Client: The target is a phage tail terminator family protein from Apilactobacillus.

Target sequence: MLLELINSKLVDIFGENITIYRENVKAGFEEPAFFVPSSSIKSKPLLNKVYNIVYSCQVIYFPRPDHVNDDIESTELDLTFNFLDLKDYTVHNREFTKSDDALVFTFDIYGWVNPNKEGTKMKNLAN

Starting binder: SSERDERIIRAGRRNYRRSLRKLAGGDPADASEAQRQAVFERLYRIIEENFPALLSRYSAAELYAEFER

A model of the two together, with the target as the first chain:
């Protein structure tokens, strides 16, 4: 679910014609592209009164090879202005790092998982 | 730098126009003044939080004019 929300947000921001790789790429990787595999989301319990879980998320962008710096900066700015929430989740602790001609975007999603109560869908609380 | 400022403003303008299109049902020109102000205030907060140096060089009115351009 969270991975699907990330992919949908990227399409909403950048258009349906962007390339998003969701699996490790074999030969023939095309650029520009986003890389958002299932391993991009890691969860950890919290000792917190409001949230009991954090999802640490990573999105990698590989820019146009002929315009690396400009494409990275433009993509970073578009993410800054638009990547603010994922449906009902608020995006926290957004960080951008440039590494090996790629843009690494990380952020946190806080939630509440209650598997022992109600027994249906888990609800997330925005802080 | 001046080039960095222009890129920030351009990205903000893209978001402004996209937000107005969603609110006004397809055409940013159809957005009300109240809708325009609400979207601008949200984007101003984003600029204030992420690009505070820009605000030493641009007033709110100047940014609004740039977004409307």
């Amino acid at each position: 679910m969270l991975l699907e929300l990330i992919n949908s947000k990227l399409v909403d921001i950048f258009g349906e014609n962007i390339t998003i790789y969701r699996e490790n790429v074999k030969a023939g990787f095309e650029e520009p592209a986003f890389f958002v595999p299932s391993s991009s989301i890691k969860s950890k319990p919290l000792l917190n009164k409001v949230y009991n879980i954090v999802y640490s998320c990573q999105v990698i962008y590989f820019p146009r090879p002929d315009h690396v710096n400009d494409d990275i900066e433009s993509t970073e700015l578009d993410l800054t202005f638009n990547f603010l929430d994922l449906k009902d989740y608020t995006v926290h602790n957004r960080e951008f790092t440039k590494s090996d001609d790629a843009l690494v975007f990380t952020f946190d999603i806080y939630g509440w998982v209650n598997p022992n109560k109600e027994g249906t869908k888990m609800k997330n609380l925005a802080n | 730098s001046s080039e960095r400022d222009e890129r920030i403003i351009r990205a903000g303008r893209r978001n402004y126009r996209r937000s107005l299109r969603k609110l006004a049902g397809g055409d940013p020109a159809d957005a009300s003044e109240a809708q325009r102000q609400a979207v601008f205030e949200r984007l101003y907060r984003i600029i204030e939080e992420n690009f505070p140096a820009l605000l030493s060089r641009y007033s709110a009115a100047e940014l609004y004019a740039e977004f409307e351009r």

Consultant: All structures and binding effects here are computed predictions, untested by experiment.

Client: The first variant puts glutamate in place of binder Asn50, which rests against target Thr80, and arginine in place of Tyr64, which has no stable target contact. Does the pair improve binding?

Consultant: Yes, it is predicted to, and this becomes the working design. Glu50 keeps the Thr80 contact and adds a salt bridge to target Arg94, while Arg64 stays off the interface. Since they arrive together, neither can take the credit alone.

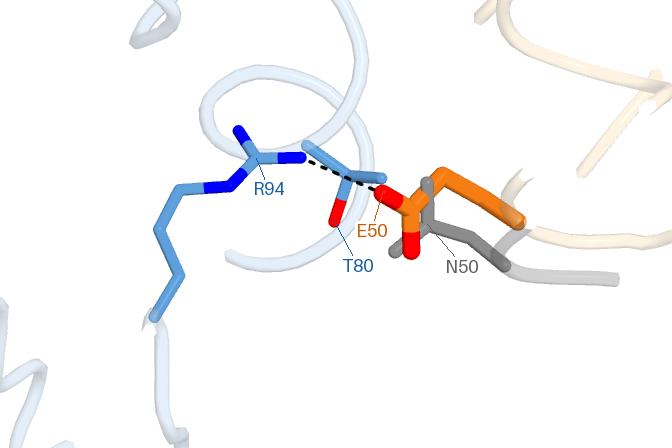
Glutamate in place of Asn50 near target Thr80 and Arg94, with the old side chain gray, the new one orange and target residues blue. These views use one predicted model apiece and draw its polar contacts as dashes; some don't hold up in repeat predictions, and the text doesn't count them.

Client: Binder Gly12 just grazes target Phe81. Might alanine in its place bind more poorly?

Consultant: Yes, poorer binding is expected. Ala12 presses against Phe81 and binder Arg7 against target Asp70, but binder Lys22 loses its salt bridge to target Asp12. Even a methyl group may shift how the first helix sits.

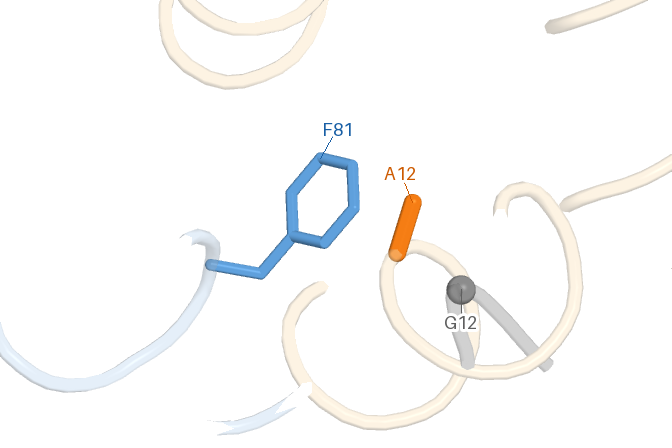
Alanine in place of Gly12, beside target Phe81.

Client: Binder Arg14 forms a salt bridge with target Asp78. How would you sort asparagine in its place: stronger, weaker or unchanged?

Consultant: A weaker binder, by prediction. Asn14 makes no lasting contact, probably because it is too short and lacks the charge to pair with Asp78.

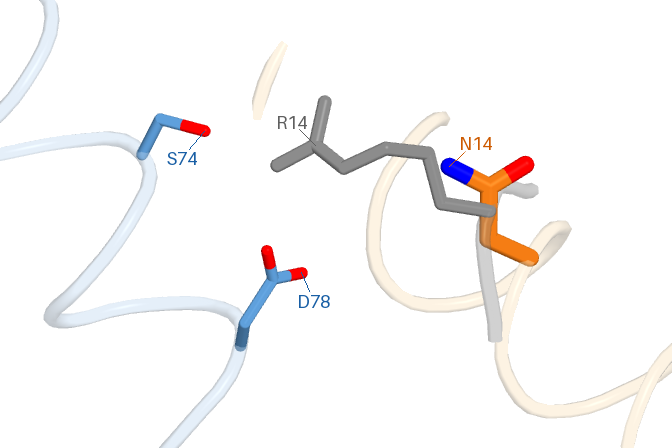
Asparagine in place of Arg14, with target Ser74 and Asp78.

Client: Any benefit from aspartate in place of binder Glu50, which touches target Thr80 and Arg94?

Consultant: None; it is a large predicted liability. No reliable bound arrangement emerges. Aspartate holds the same charge on a shorter side chain, perhaps placing it badly against the target.

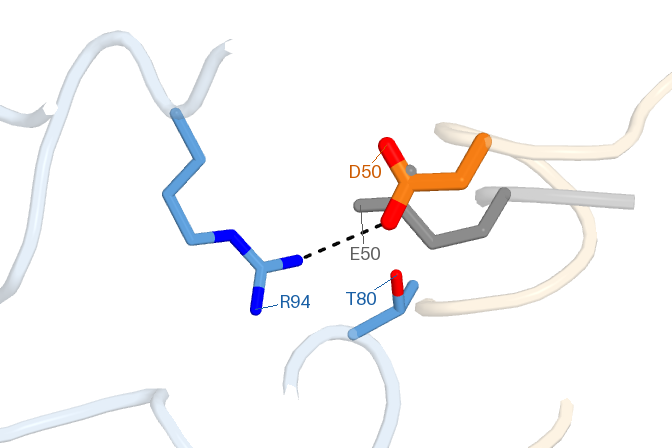
Aspartate in place of Glu50, with target Thr80 and Arg94.

Client: Binder Arg4 pairs with target Glu73, and Glu50 with target Arg94. Does leucine in place of Arg4, plus methionine in place of Glu50, improve binding?

Consultant: No, predicted binding is much worse, with no convincing placement of the binder. Removing two salt bridges at once may be too costly, though the replacements' effects cannot be separated.

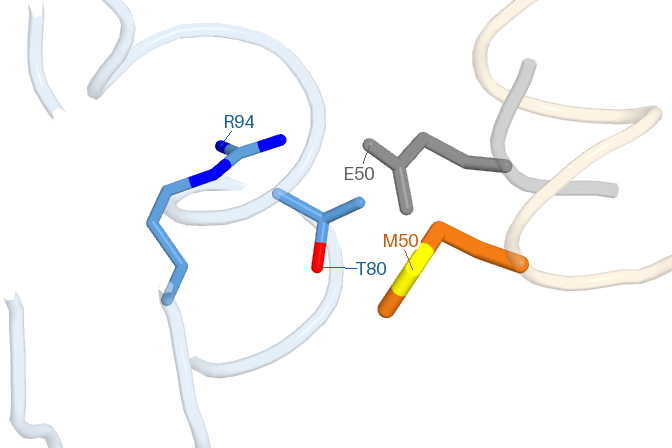
Methionine in place of Glu50, with target Thr80 and Arg94.

Client: Might valine in place of binder Gly12, at the edge of target Phe81, bind more poorly?

Consultant: Yes, far poorer binding is expected, and the binder's position becomes uncertain. With alanine harmful and the bulkier valine more so, there seems to be little room for a side chain here.

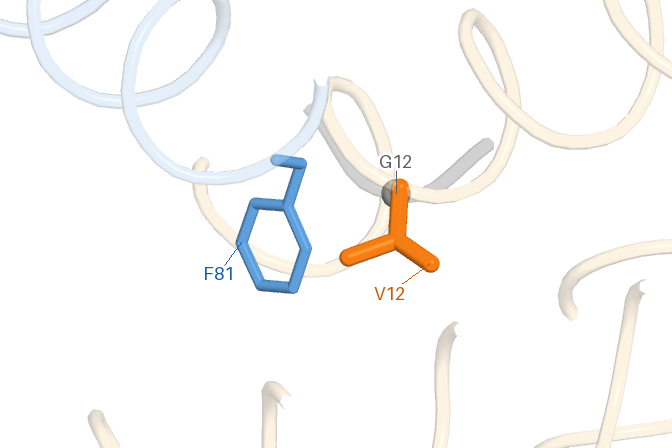
Valine in place of Gly12, beside target Phe81.

Client: Binder Arg7 bridges to target Asp70 and Glu73, while binder Ile8 lies against target Leu77 and Phe81. Is tryptophan in place of Arg7, with aspartate in place of Ile8, stronger, weaker or unchanged?

Consultant: Much weaker in the prediction, without a trustworthy complex to inspect. Losing the salt bridges and pushing a charge into a hydrophobic patch could each contribute.

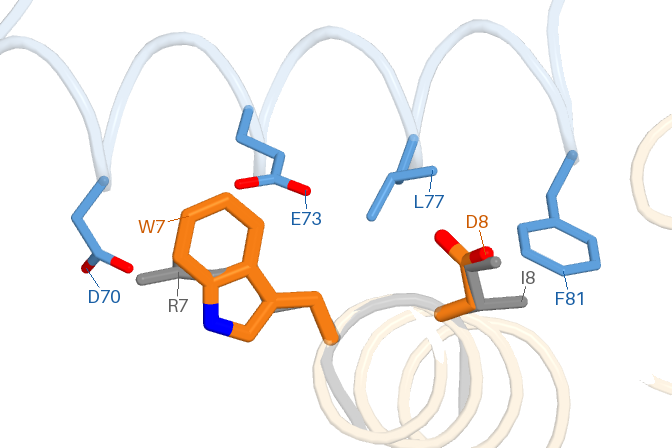
Tryptophan in place of Arg7 and aspartate in place of Ile8, overlaid on the working design's pose, with target Asp70, Glu73, Leu77 and Phe81.

Client: Any benefit from glutamate in place of binder Arg4, the partner of target Glu73?

Consultant: No predicted benefit, no harm, so Arg4 stays. Glu4 has no persistent target contact, which suggests this salt bridge is dispensable by itself.

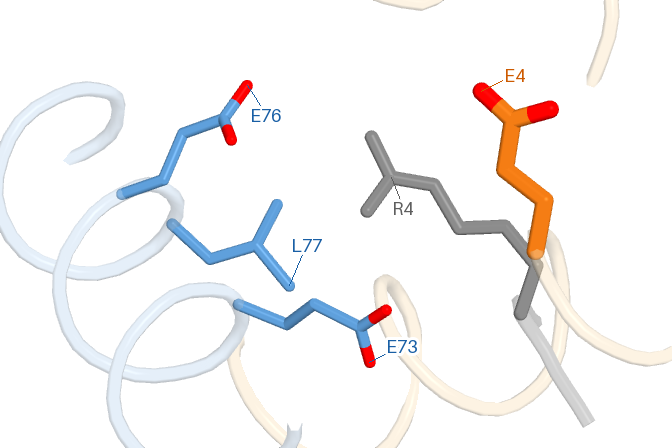
Glutamate in place of Arg4, with target Glu73, Glu76 and Leu77.

Client: Binder Glu50 still touches target Thr80 and Arg94. Does restoring asparagine in its place improve binding?

Consultant: No, it is modelled as roughly neutral, and Glu50 stays. Asn50 keeps the Thr80 contact without the salt bridge. That bridge therefore seems to add little, and binder Arg64 may have contributed to the earlier gain.

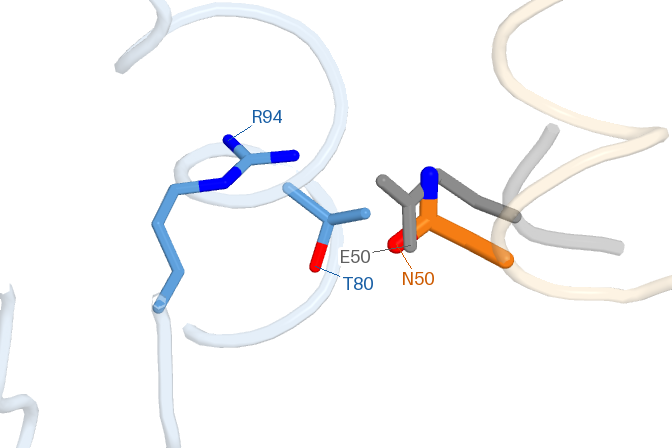
Asparagine in place of Glu50, with target Thr80 and Arg94.

Client: Phe67, in the binder's fourth helix, has no regular contact with the target. Might leucine in its place bind more poorly?

Consultant: No; it is expected to bind better, and Leu67 joins the working design. It also stays off the target, so the contacts do not explain the gain.

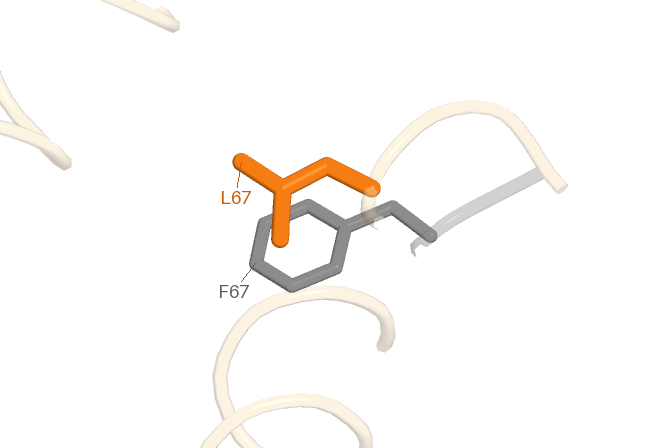
Leucine in place of Phe67, with no target residue near enough to draw.

Client: Binder Glu3 has no steady partner on the target either. Where does arginine in its place fall: stronger, weaker or unchanged?

Consultant: Essentially unchanged, by prediction, so Glu3 remains. Arg3 gains a salt bridge to target Asp70, while binder Arg4 loses its packing against target Glu73. The two effects may cancel.

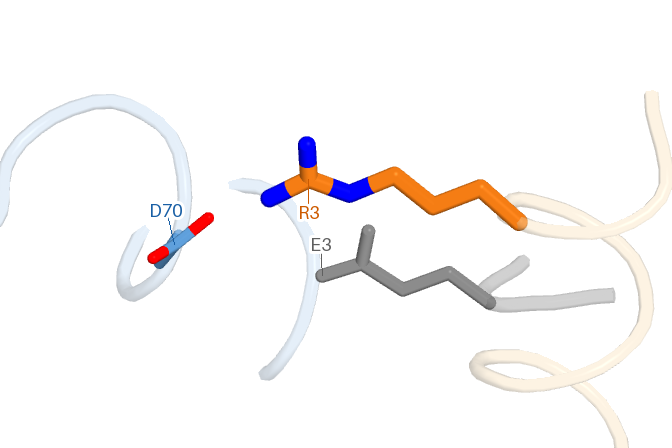
Arginine in place of Glu3, with target Asp70.

Client: Binder Ala11 and Phe51 both sit against target Leu77 and Phe81, and Phe51 also reaches target Thr80 from its loop. Any benefit from valine in place of Ala11 with isoleucine in place of Phe51?

Consultant: None; the pair is a major predicted liability. Val11 adds contact with target Asp78, but Ile51 only brushes Leu77 and Phe81. Despite some new contacts elsewhere, binder Ile8 loses its packing against Phe81, and binder Asn15 its hydrogen bond to that residue's backbone. Together, the replacements probably disturb the fit around Phe81.

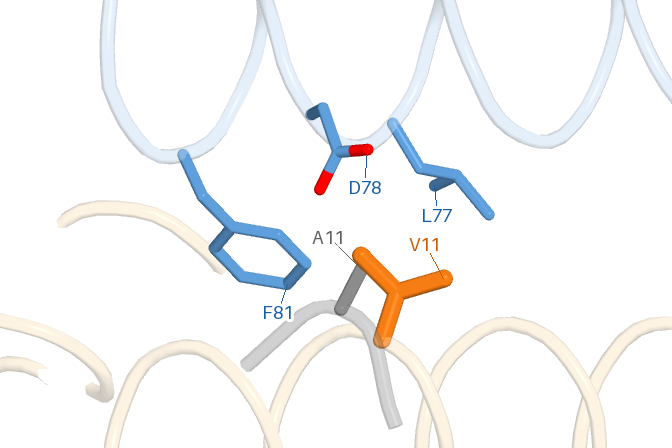
Valine in place of Ala11, with target Leu77, Asp78 and Phe81.

Client: Binder Arg4 and Lys22 form salt bridges with target Glu73 and Asp12, respectively. Does tryptophan in place of Arg4, with histidine in place of Lys22, improve binding?

Consultant: No, computed binding is far worse. Trp4 lies against target Glu73 and Leu77, binder Ile8 loses Leu77, and His22 holds nothing steadily. The lost salt bridges or crowding by tryptophan could be responsible.

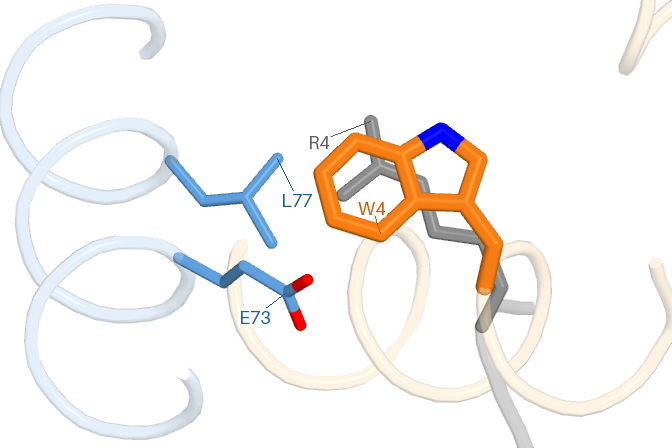
Tryptophan in place of Arg4, with target Glu73 and Leu77.

Client: Might alanine in place of binder Glu50, which contacts target Thr80 and Arg94, bind more poorly?

Consultant: Yes, poorer binding is expected. Ala50 hardly reaches Thr80, and binder Arg4 stops packing against target Glu73. Since asparagine manages without the Arg94 bridge, reduced packing is the likelier cause.

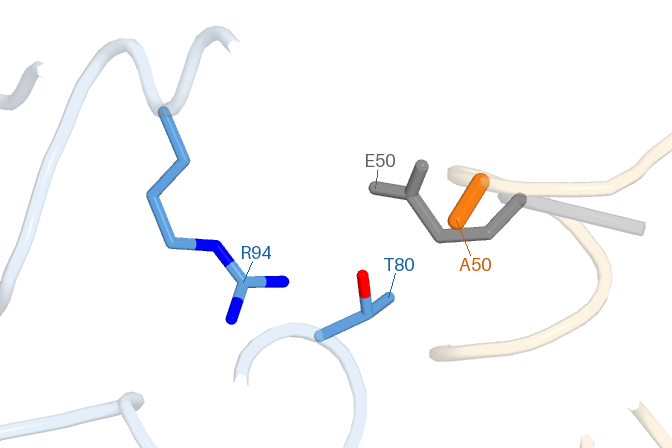
Alanine in place of Glu50, with target Thr80 and Arg94.

Client: Sort arginine in place of binder Lys22, which pairs with target Asp12: stronger, weaker or no change?

Consultant: No real change is predicted, and Lys22 stays. Arg22 makes the same salt bridge, so either long, positive side chain appears to serve.

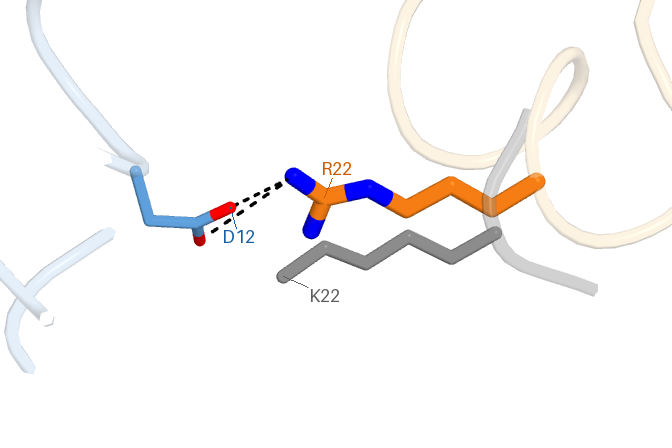
Arginine in place of Lys22, with target Asp12.

Client: Binder Asn15 nestles against target Phe81 and Asn82, hydrogen bonding to Asn82 and to the Phe81 backbone. Any benefit from serine in its place?

Consultant: Yes, a large predicted benefit, and Ser15 enters the working design. It keeps the Phe81 packing and the Asn82 hydrogen bond but gives up the backbone bond. Binder Arg18 now packs against Asn82, while binder Arg4 and Leu43 lose packing against target Glu73 and Phe81, respectively. The smaller polar side chain may let the helix settle more comfortably.

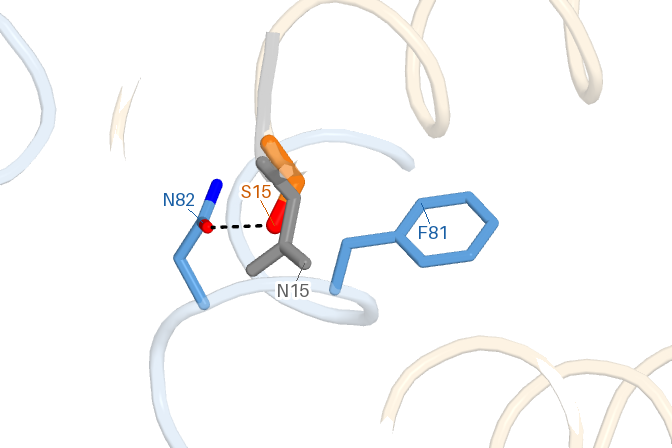
Serine in place of Asn15, with target Phe81 and Asn82.

Client: Which design comes out best overall?

Consultant: The one carrying Ser15, Glu50, Arg64 and Leu67. It is predicted to bind far better than the start, and its interface is modelled with confidence.

Final binder: SSERDERIIRAGRRSYRRSLRKLAGGDPADASEAQRQAVFERLYRIIEEEFPALLSRYSAAELRAELER

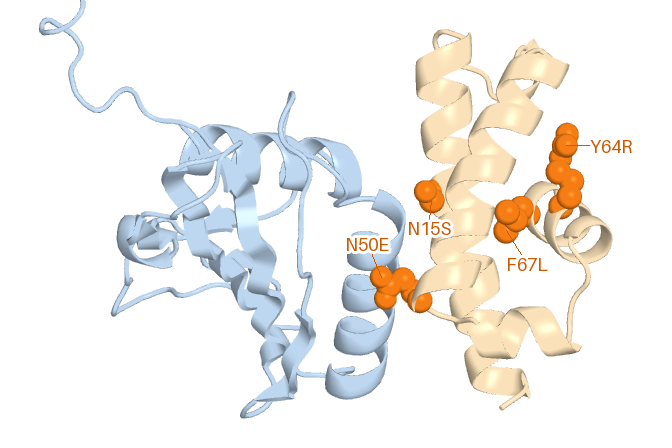
The whole final complex, with the target pale blue, the binder pale orange and side chains that differ from the start as orange spheres.

Client: What does this target want from a binder?

Consultant: The predictions favor a close hydrophobic fit around target Leu77 and Phe81, supplied by binder Ile8, Ala11, Ile46, Ile47 and Phe51. Beside that patch, small binder residues do best: glycine at 12 and serine at 15. Binder position 50 suits glutamate or asparagine, either of which rests against target Thr80.

They also favor long, positive side chains along the binder's first helix, facing the target's acidic residues: Arg7 to Asp70 and Glu73, Arg14 to Asp78, and Arg18 and lysine or arginine at 22 to Asp12. Of these, only Arg14 has its charge removed in isolation, at a predicted cost. Binder positions 3 and 4 each tolerate a charge reversal, and leucine at 67 helps for reasons the interface does not reveal.

The predictions argue against added bulk at binder position 12 and against aspartate or alanine at 50. With less certainty about individual blame, they also disfavor putting charge into the hydrophobic patch, reshaping Ala11 and Phe51 together, or removing several salt bridges at once.